# Fitting a nanobody to an aromatic and charged surface

An exposed site that mixes aromatic rings with charged side chains poses a double problem: a binder must bury the greasy parts without stranding polar groups away from water. Here that surface belonged to a nucleotidyltransferase domain-containing protein from Actinomycetota. All structures and binding effects below were computed, and however plausible, none was measured.

Target: MRPAAVLERRRAERAGLLASARAFVARLPDALGLRAVAVFGSVARGDFNVWSDVDVLIVAEGLSDDYWSRLAALGDVPSGIEPVVWTSSEWSRQRARGNPIALEAERHGVWLVGSPEQLAV

Starting nanobody: EVQLVESGGGLVQPGGSLRLSCAASGVTFGIPGWGWFRQAPGKGREFVATHDIIDNSGRTNYADSVKGRFTISRDNAGNSVYLQMNSLRAEDTAVYYCLFLDTPDDDPPGGRFYWGQGTQVTVSS

In silico complex, binder last:
Amino acid sequence: MRPAAVLERRRAERAGLLASARAFVARLPDALGLRAVAVFGSVARGDFNVWSDVDVLIVAEGLSDDYWSRLAALGDVPSGIEPVVWTSSEWSRQRARGNPIALEAERHGVWLVGSPEQLAV
Amino acid sequence: EVQLVESGGGLVQPGGSLRLSCAASGVTFGIPGWGWFRQAPGKGREFVATHDIIDNSGRTNYADSVKGRFTISRDNAGNSVYLQMNSLRAEDTAVYYCLFLDTPDDDPPGGRFYWGQGTQVTVSS
């Protein structure tokens, strides 16, 4: 396979993985009170393969203090989607701590909803 | 490295029972919350049961569709969780996944769930 064809296939594969994340986000319940959603990890960086999980950071206001209830509240989570579900205050604290998820999302994330600037306020 | 391995799935007739087991390795302390989710063909992953001891309460929760039929339990000595499944129905057919919770304040980053590979449960006459 020629180098240009390999790059074009890689872009299409990434677009497919991002499309699955967008479809997931479109189905998220309104009750979550979404502030922001970012794809992070290997798909966001571009160093994925077609079997890679799509890491999705969800920042929302309507979240329970019970983390199991957060996962249940997402509804249908497709195979291959790996959610991380934070409140705005958790985002702020983890960002301030230098948490790798927060830093990577801020630096390399593909923001499907909102932006890191909106969360900084 | 944390690994979760489910076992105990299989083929069973309606009304029958199965006991699923899940063992974790690579965990150096034994105080996670545990859960079971399932995925039927063509569906997303569905909540089944949780057992949370992070607050020392031993709190359990069940999906309405399994209440009274399924019981989650854990090994007090460590890193195993169980799902006793009684009065099984065709709609219980799914791959069953165990998982445990990492909280937002943990290091590495919290709010992450560690999932097993799944075990198939098939309820068919």

Numbering runs sequentially along each chain, without an antibody scheme. Every replacement was made in the nanobody, on the best design so far, the incumbent. The starting design had no reliable pose.

## CDR1 and CDR3

With G33D in CDR1, predicted binding was weaker than for the starting design. Aspartate added charge and restricted a flexible backbone, but neither version docked convincingly, so no contact could be blamed.

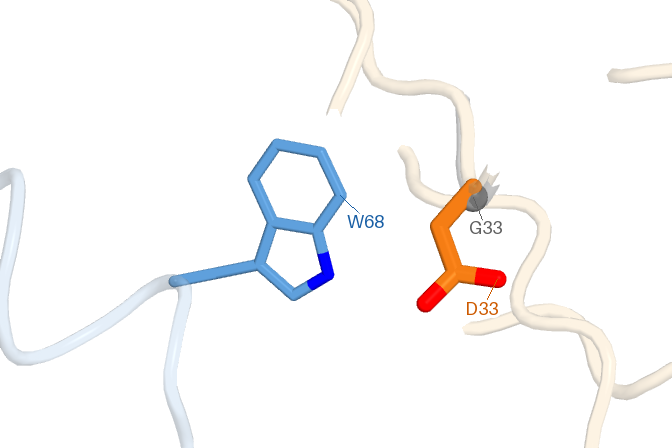
G33D near target W68, with the old binder laid onto the new pose; the old side chain is gray, the new one orange and the target blue. Here and below, any dashes link polar atoms that lie close in one sampled model; the discussion ignores those that don't recur across predictions.

The CDR3 mutant L99D with D107N was judged detrimental in the calculation. It made a hydrophobic position acidic and neutralized an acid elsewhere, and the pose remained too uncertain to interpret.

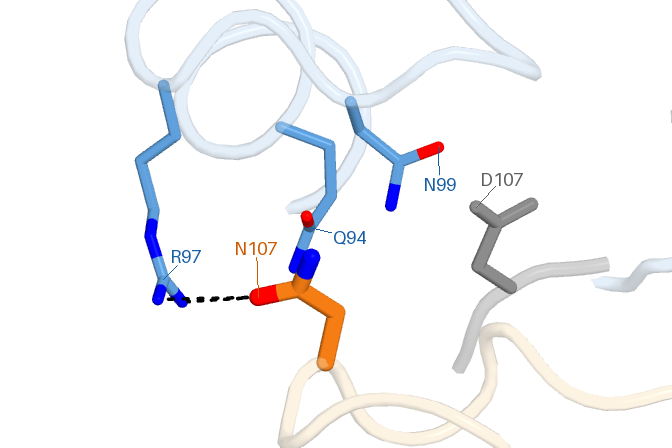
D107N near target Q94, R97 and N99, with the old binder laid onto the new pose.

Relative to the incumbent, G35Y in CDR1 was predicted to disfavor complex formation. A large ring replaced glycine, again without a dependable pose to explain the result.

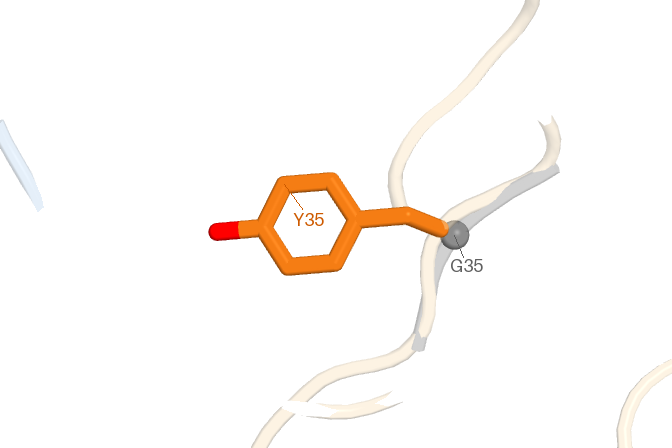
G35Y, with the old binder laid onto the new pose and no target residue close enough to draw.

With G33A in CDR1 and P109F in CDR3, modelled binding was stronger, and both replacements were kept. A credible pose emerged, with A33 against target Y67 and W68. F109 lay among target D65, Y67, R70 and E90, its backbone hydrogen bonding to target W86 and Q94. A flat ring can cover both aromatic neighbors and the carbon stems of charged ones, though this mutant could not apportion the credit.

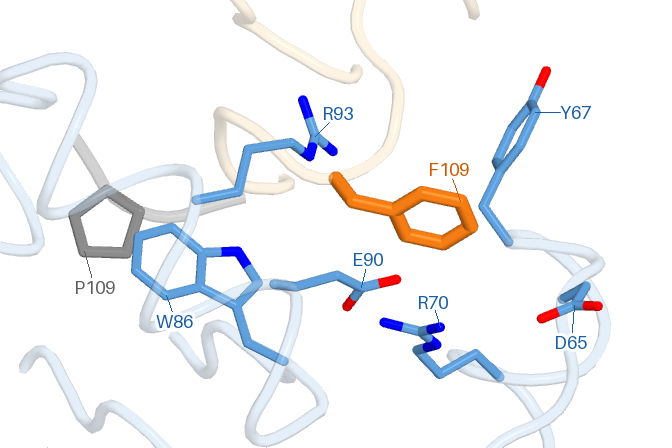
P109F among target D65, Y67, R70, W86, E90 and R93, with the old binder laid onto the new pose.

## CDR3 along the target's helices and loops

The prediction for P104Y in CDR3 was strongly beneficial, and it became the incumbent. Proline had only grazed target N99, whereas tyrosine rested against both R97 and N99, plausibly suiting that polar edge with its ring and hydroxyl. Binder F29 also reached target I101, and binder F37 and L99 reached target L71. The wider hydrophobic contact apparently outweighed a lost salt bridge from binder D105 to target R97.

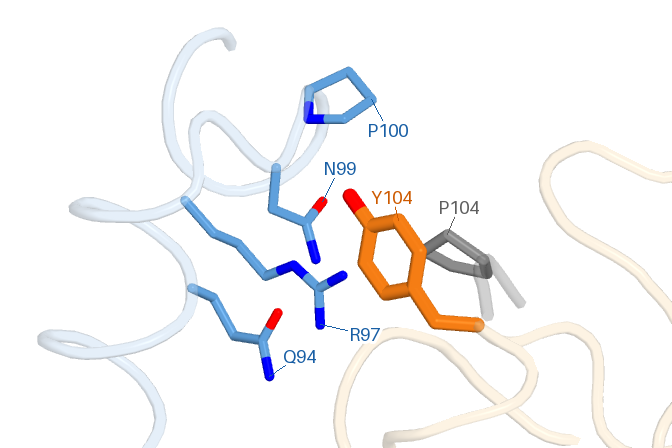
P104Y beside target Q94, R97, N99 and P100.

L101Y, also in CDR3, seemed to disfavor the modelled complex. Both side chains touched target Y67, but binder F37 left target L71, and binder R112 lost its hold on target V84 and the E82 backbone. Despite new contacts elsewhere, the larger ring may have nudged its neighbors out of register.

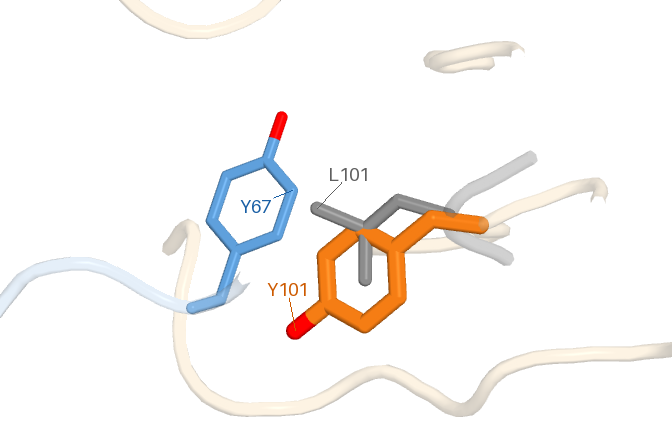
L101Y beside target Y67.

With F109G in CDR3, expected binding was weaker than for the incumbent. The backbone hydrogen bond to target W86 survived, and binder G111 added another, but the packing against target D65, Y67, R70 and E90 vanished. This suggested that the ring contributed in its own right.

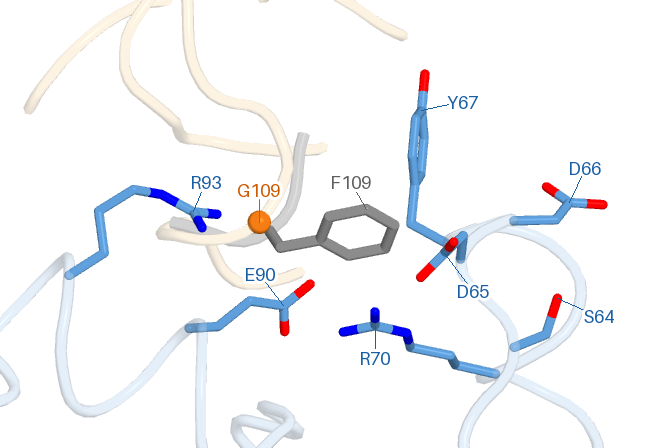
F109G among target S64, D65, D66, Y67, R70, E90 and R93.

## Around target Y67 and W68

Pairing I54L in CDR2 with F113T in CDR3 drew a strongly detrimental prediction. Leucine failed to keep isoleucine's contact with target Y67. F113 had spanned target Y67, W68 and L71, while threonine offered only a hydrogen bond to Y67. Uncovering that hydrophobic patch was probably costly, although neither replacement was tested alone.

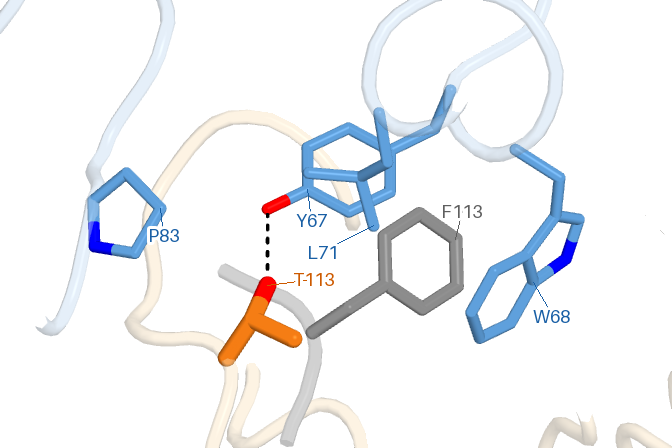
F113T near target Y67, W68, L71 and P83.

P108M in CDR3 was predicted to disfavor the complex heavily. Proline had sat against target Y67, and methionine merely brushed Y67 and W68. Binder I54 also lost Y67, while binder F37 and L99 lost target L71. Proline's rigid ring may have both fitted the tyrosine and shaped the loop.

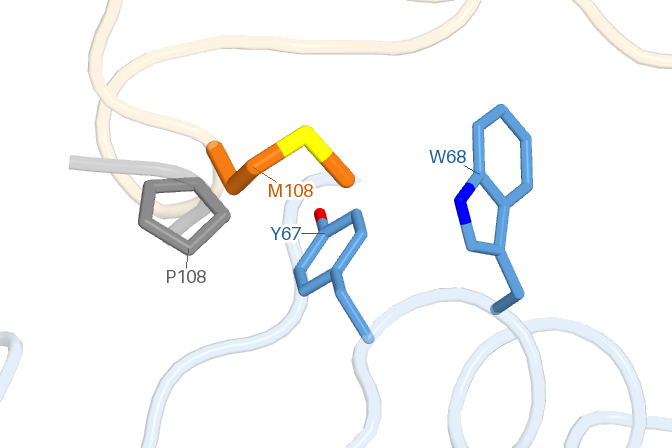
P108M near target Y67 and W68.

With W34M in CDR1, computed binding was much weaker. Either residue only skimmed target W68, so direct contact explained little. Binder F29, however, came off target P100 and I101, hinting that the tryptophan supported CDR1 from within.

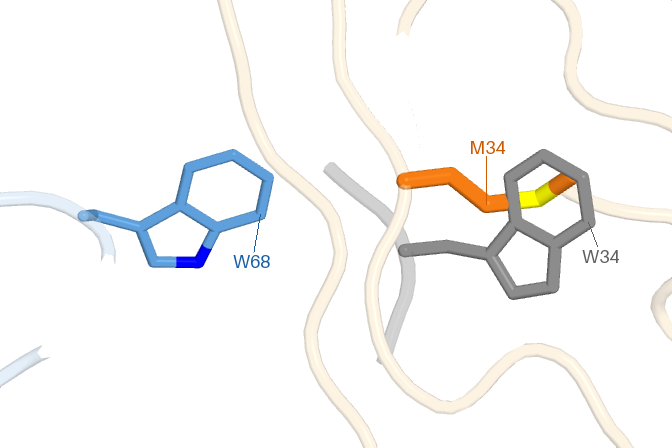
W34M near target W68.

The mutant combining I54F in CDR2 with L101Y in CDR3 was computed to be detrimental. F54 made scant contact with target Y67, where isoleucine had packed, while Y101 stayed against it. As with L101Y alone, binder F37 lost target L71 and binder R112 lost its bond to the target E82 backbone, so the tyrosine may have been sufficient cause.

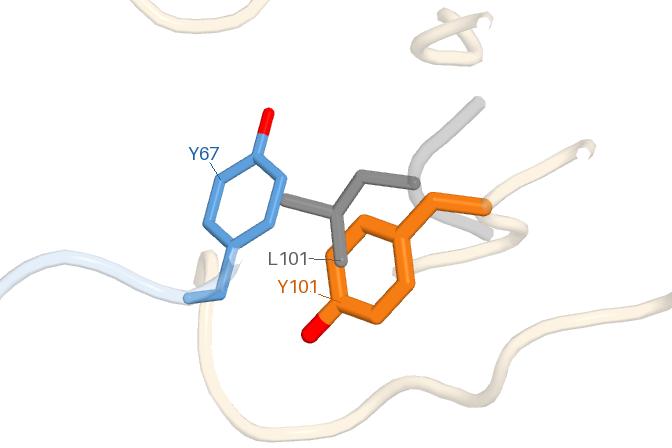
L101Y beside target Y67 in the double mutant.

## The flanks of the aromatic patch

Together, F29V in CDR1 and D52R in CDR2 strongly disfavored the predicted complex, leaving no trustworthy pose. F29 had covered target P100 and I101, and D52 had hydrogen bonded to target Y67. Shrinking the ring or substituting a long cation for a short acid could each have done the damage.

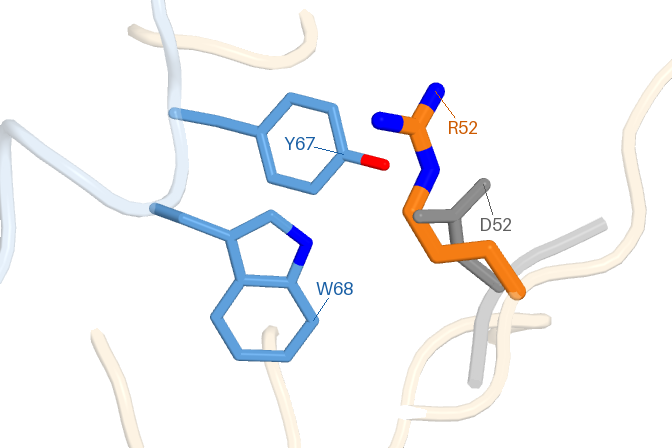
D52R near target Y67 and W68, with the mutant laid onto the earlier design's pose.

With F29N alone in CDR1, predicted binding was weaker. Asparagine made no lasting contact with the target, consistent with a small polar amide being a poor cover for target P100 and I101.

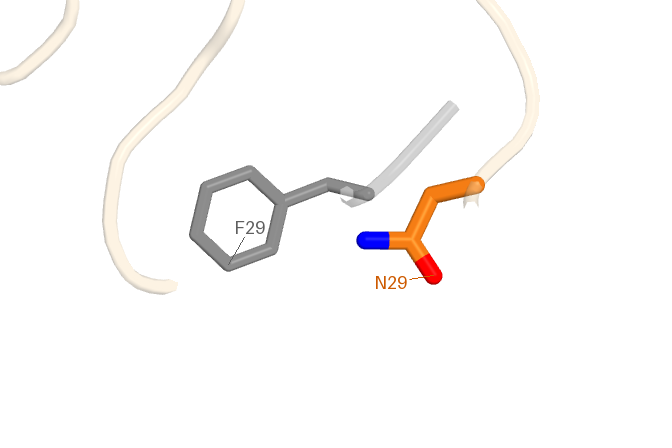
F29N, with the old binder laid onto the new pose and no target residue close enough to draw.

The computed effect of F109Y in CDR3 was inconsequential, and phenylalanine stayed. Tyrosine kept the packing on target Y67, R70 and E90 and the backbone bond to W86, while trading packing on target D65 for a hydrogen bond to its backbone. That bond may only have repaid the cost of taking a hydroxyl out of water.

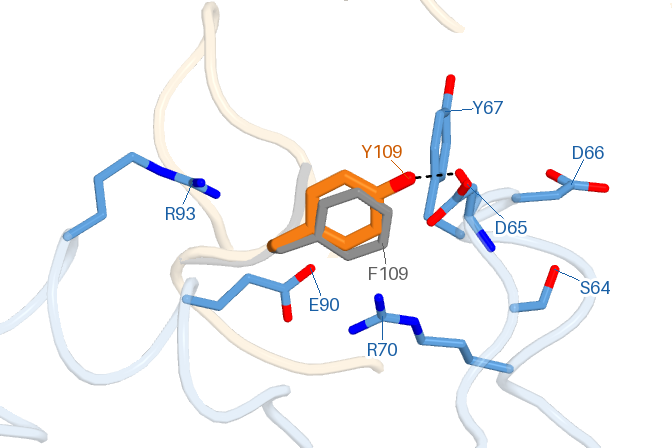
F109Y among target S64, D65, D66, Y67, R70, E90 and R93.

W34I in CDR1 with D52Y in CDR2 appeared to disfavor the modelled complex severely, and the pose became unreliable. The pair removed the tryptophan that skimmed target W68 and the acid that bonded to target Y67. Since W34M alone had fared poorly, the result said little about D52Y itself.

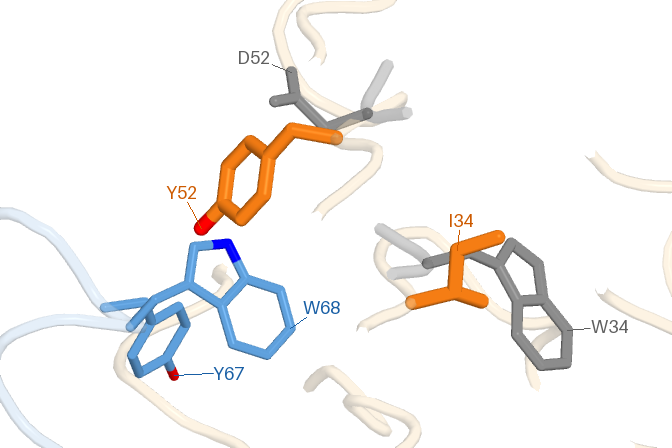
W34I and D52Y near target Y67 and W68.

## CDR1 and CDR2 at the rim

With P32K in CDR1, predicted binding was stronger, and the mutant became the incumbent. Neither proline nor lysine steadily touched the target. Across the interface, binder Y104 shifted from target R97 onto G98 and P100, while binder D105 settled against R97 and binder D106 lost its salt bridge there. Altered loop flexibility or charge might have helped, but the contacts gave no direct explanation.

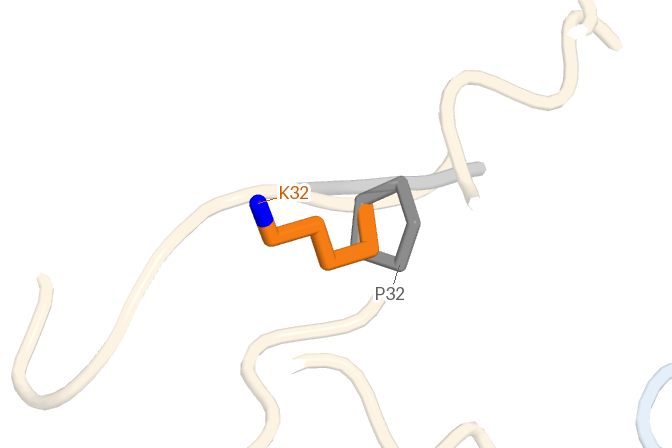
P32K, with no target residue close enough to draw.

The verdict on T50Y in CDR2 was a large predicted loss. Tyrosine met target W68 just as threonine had, but binder L99 lost target L71, and binder R112 lost target P83 and the E82 backbone. The extra bulk probably wedged the surfaces apart.

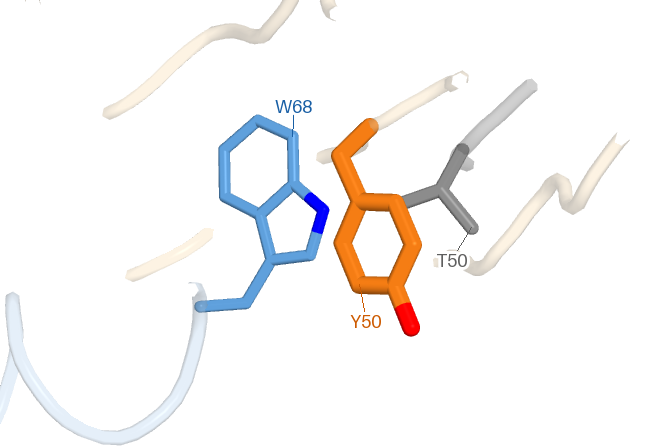
T50Y beside target W68.

Relative to the incumbent, I54F with S57R, both in CDR2, was predicted to disfavor the complex. F54 kept contact with target Y67, and position 57 engaged the target neither before nor after. Binder F37 and L99 lost target L71, and binder D52 lost a hydrogen bond to target W68. Crowding by the ring was one possibility, but I54F was never tried alone.

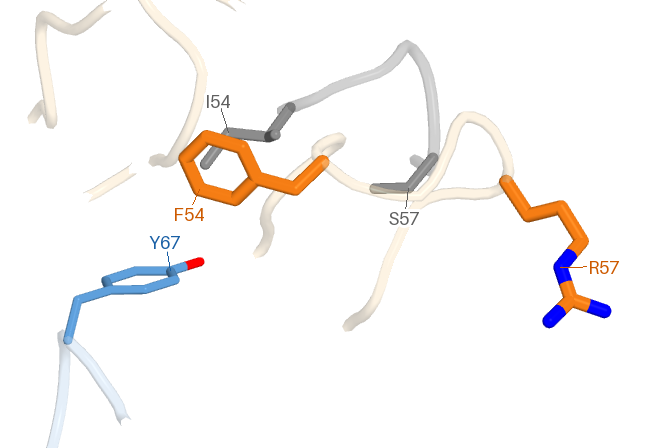
I54F and S57R, shown with target Y67.

## The whole interface

The best design carried P32K, G33A, P104Y and P109F. It had a confidently modelled interface and far better predicted binding than the start.

Final nanobody: EVQLVESGGGLVQPGGSLRLSCAASGVTFGIKAWGWFRQAPGKGREFVATHDIIDNSGRTNYADSVKGRFTISRDNAGNSVYLQMNSLRAEDTAVYYCLFLDTYDDDPFGGRFYWGQGTQVTVSS

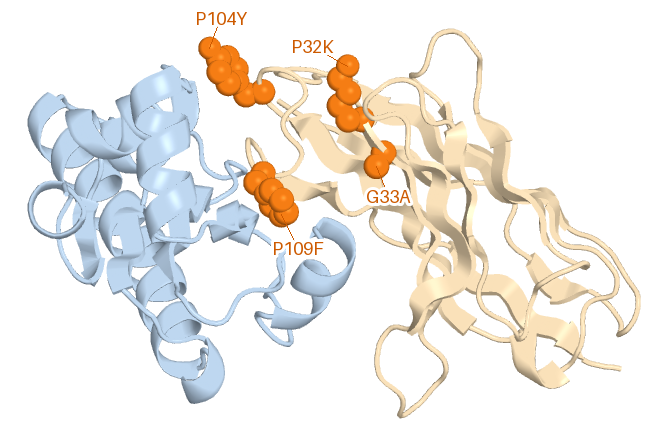
The final complex, with the target pale blue, the binder pale orange and side chains differing from the start as orange spheres.

The predictions favored a closely fitted hydrophobic cover over target Y67, W68 and L71. Binder F37, L99, F113 and W115 supplied the larger surfaces, with A33, T50, I54, L101 and P108 filling in and D52 hydrogen bonding to the two aromatics. Around this core they favored aromatic side chains in the binder: phenylalanine or tyrosine at 109 beside target Y67, R70 and E90, tyrosine at 104 along the target's G98 to P100 stretch, and phenylalanine at 29 over target P100 and I101.

Complementary charges lined the modelled rim, with binder D105 and D107 facing target R97, D107 also reaching R93, and binder R112 pairing with target D55, though none was tested alone. Lysine at binder position 32 and tryptophan at 34 were preferred despite little or no direct contact. The predictions argued against stripping the rings from binder positions 29, 34 and 109, exchanging P108 for flexible methionine, or forcing tyrosine into 50 or 101, where an extra ring kept the local contact but loosened others.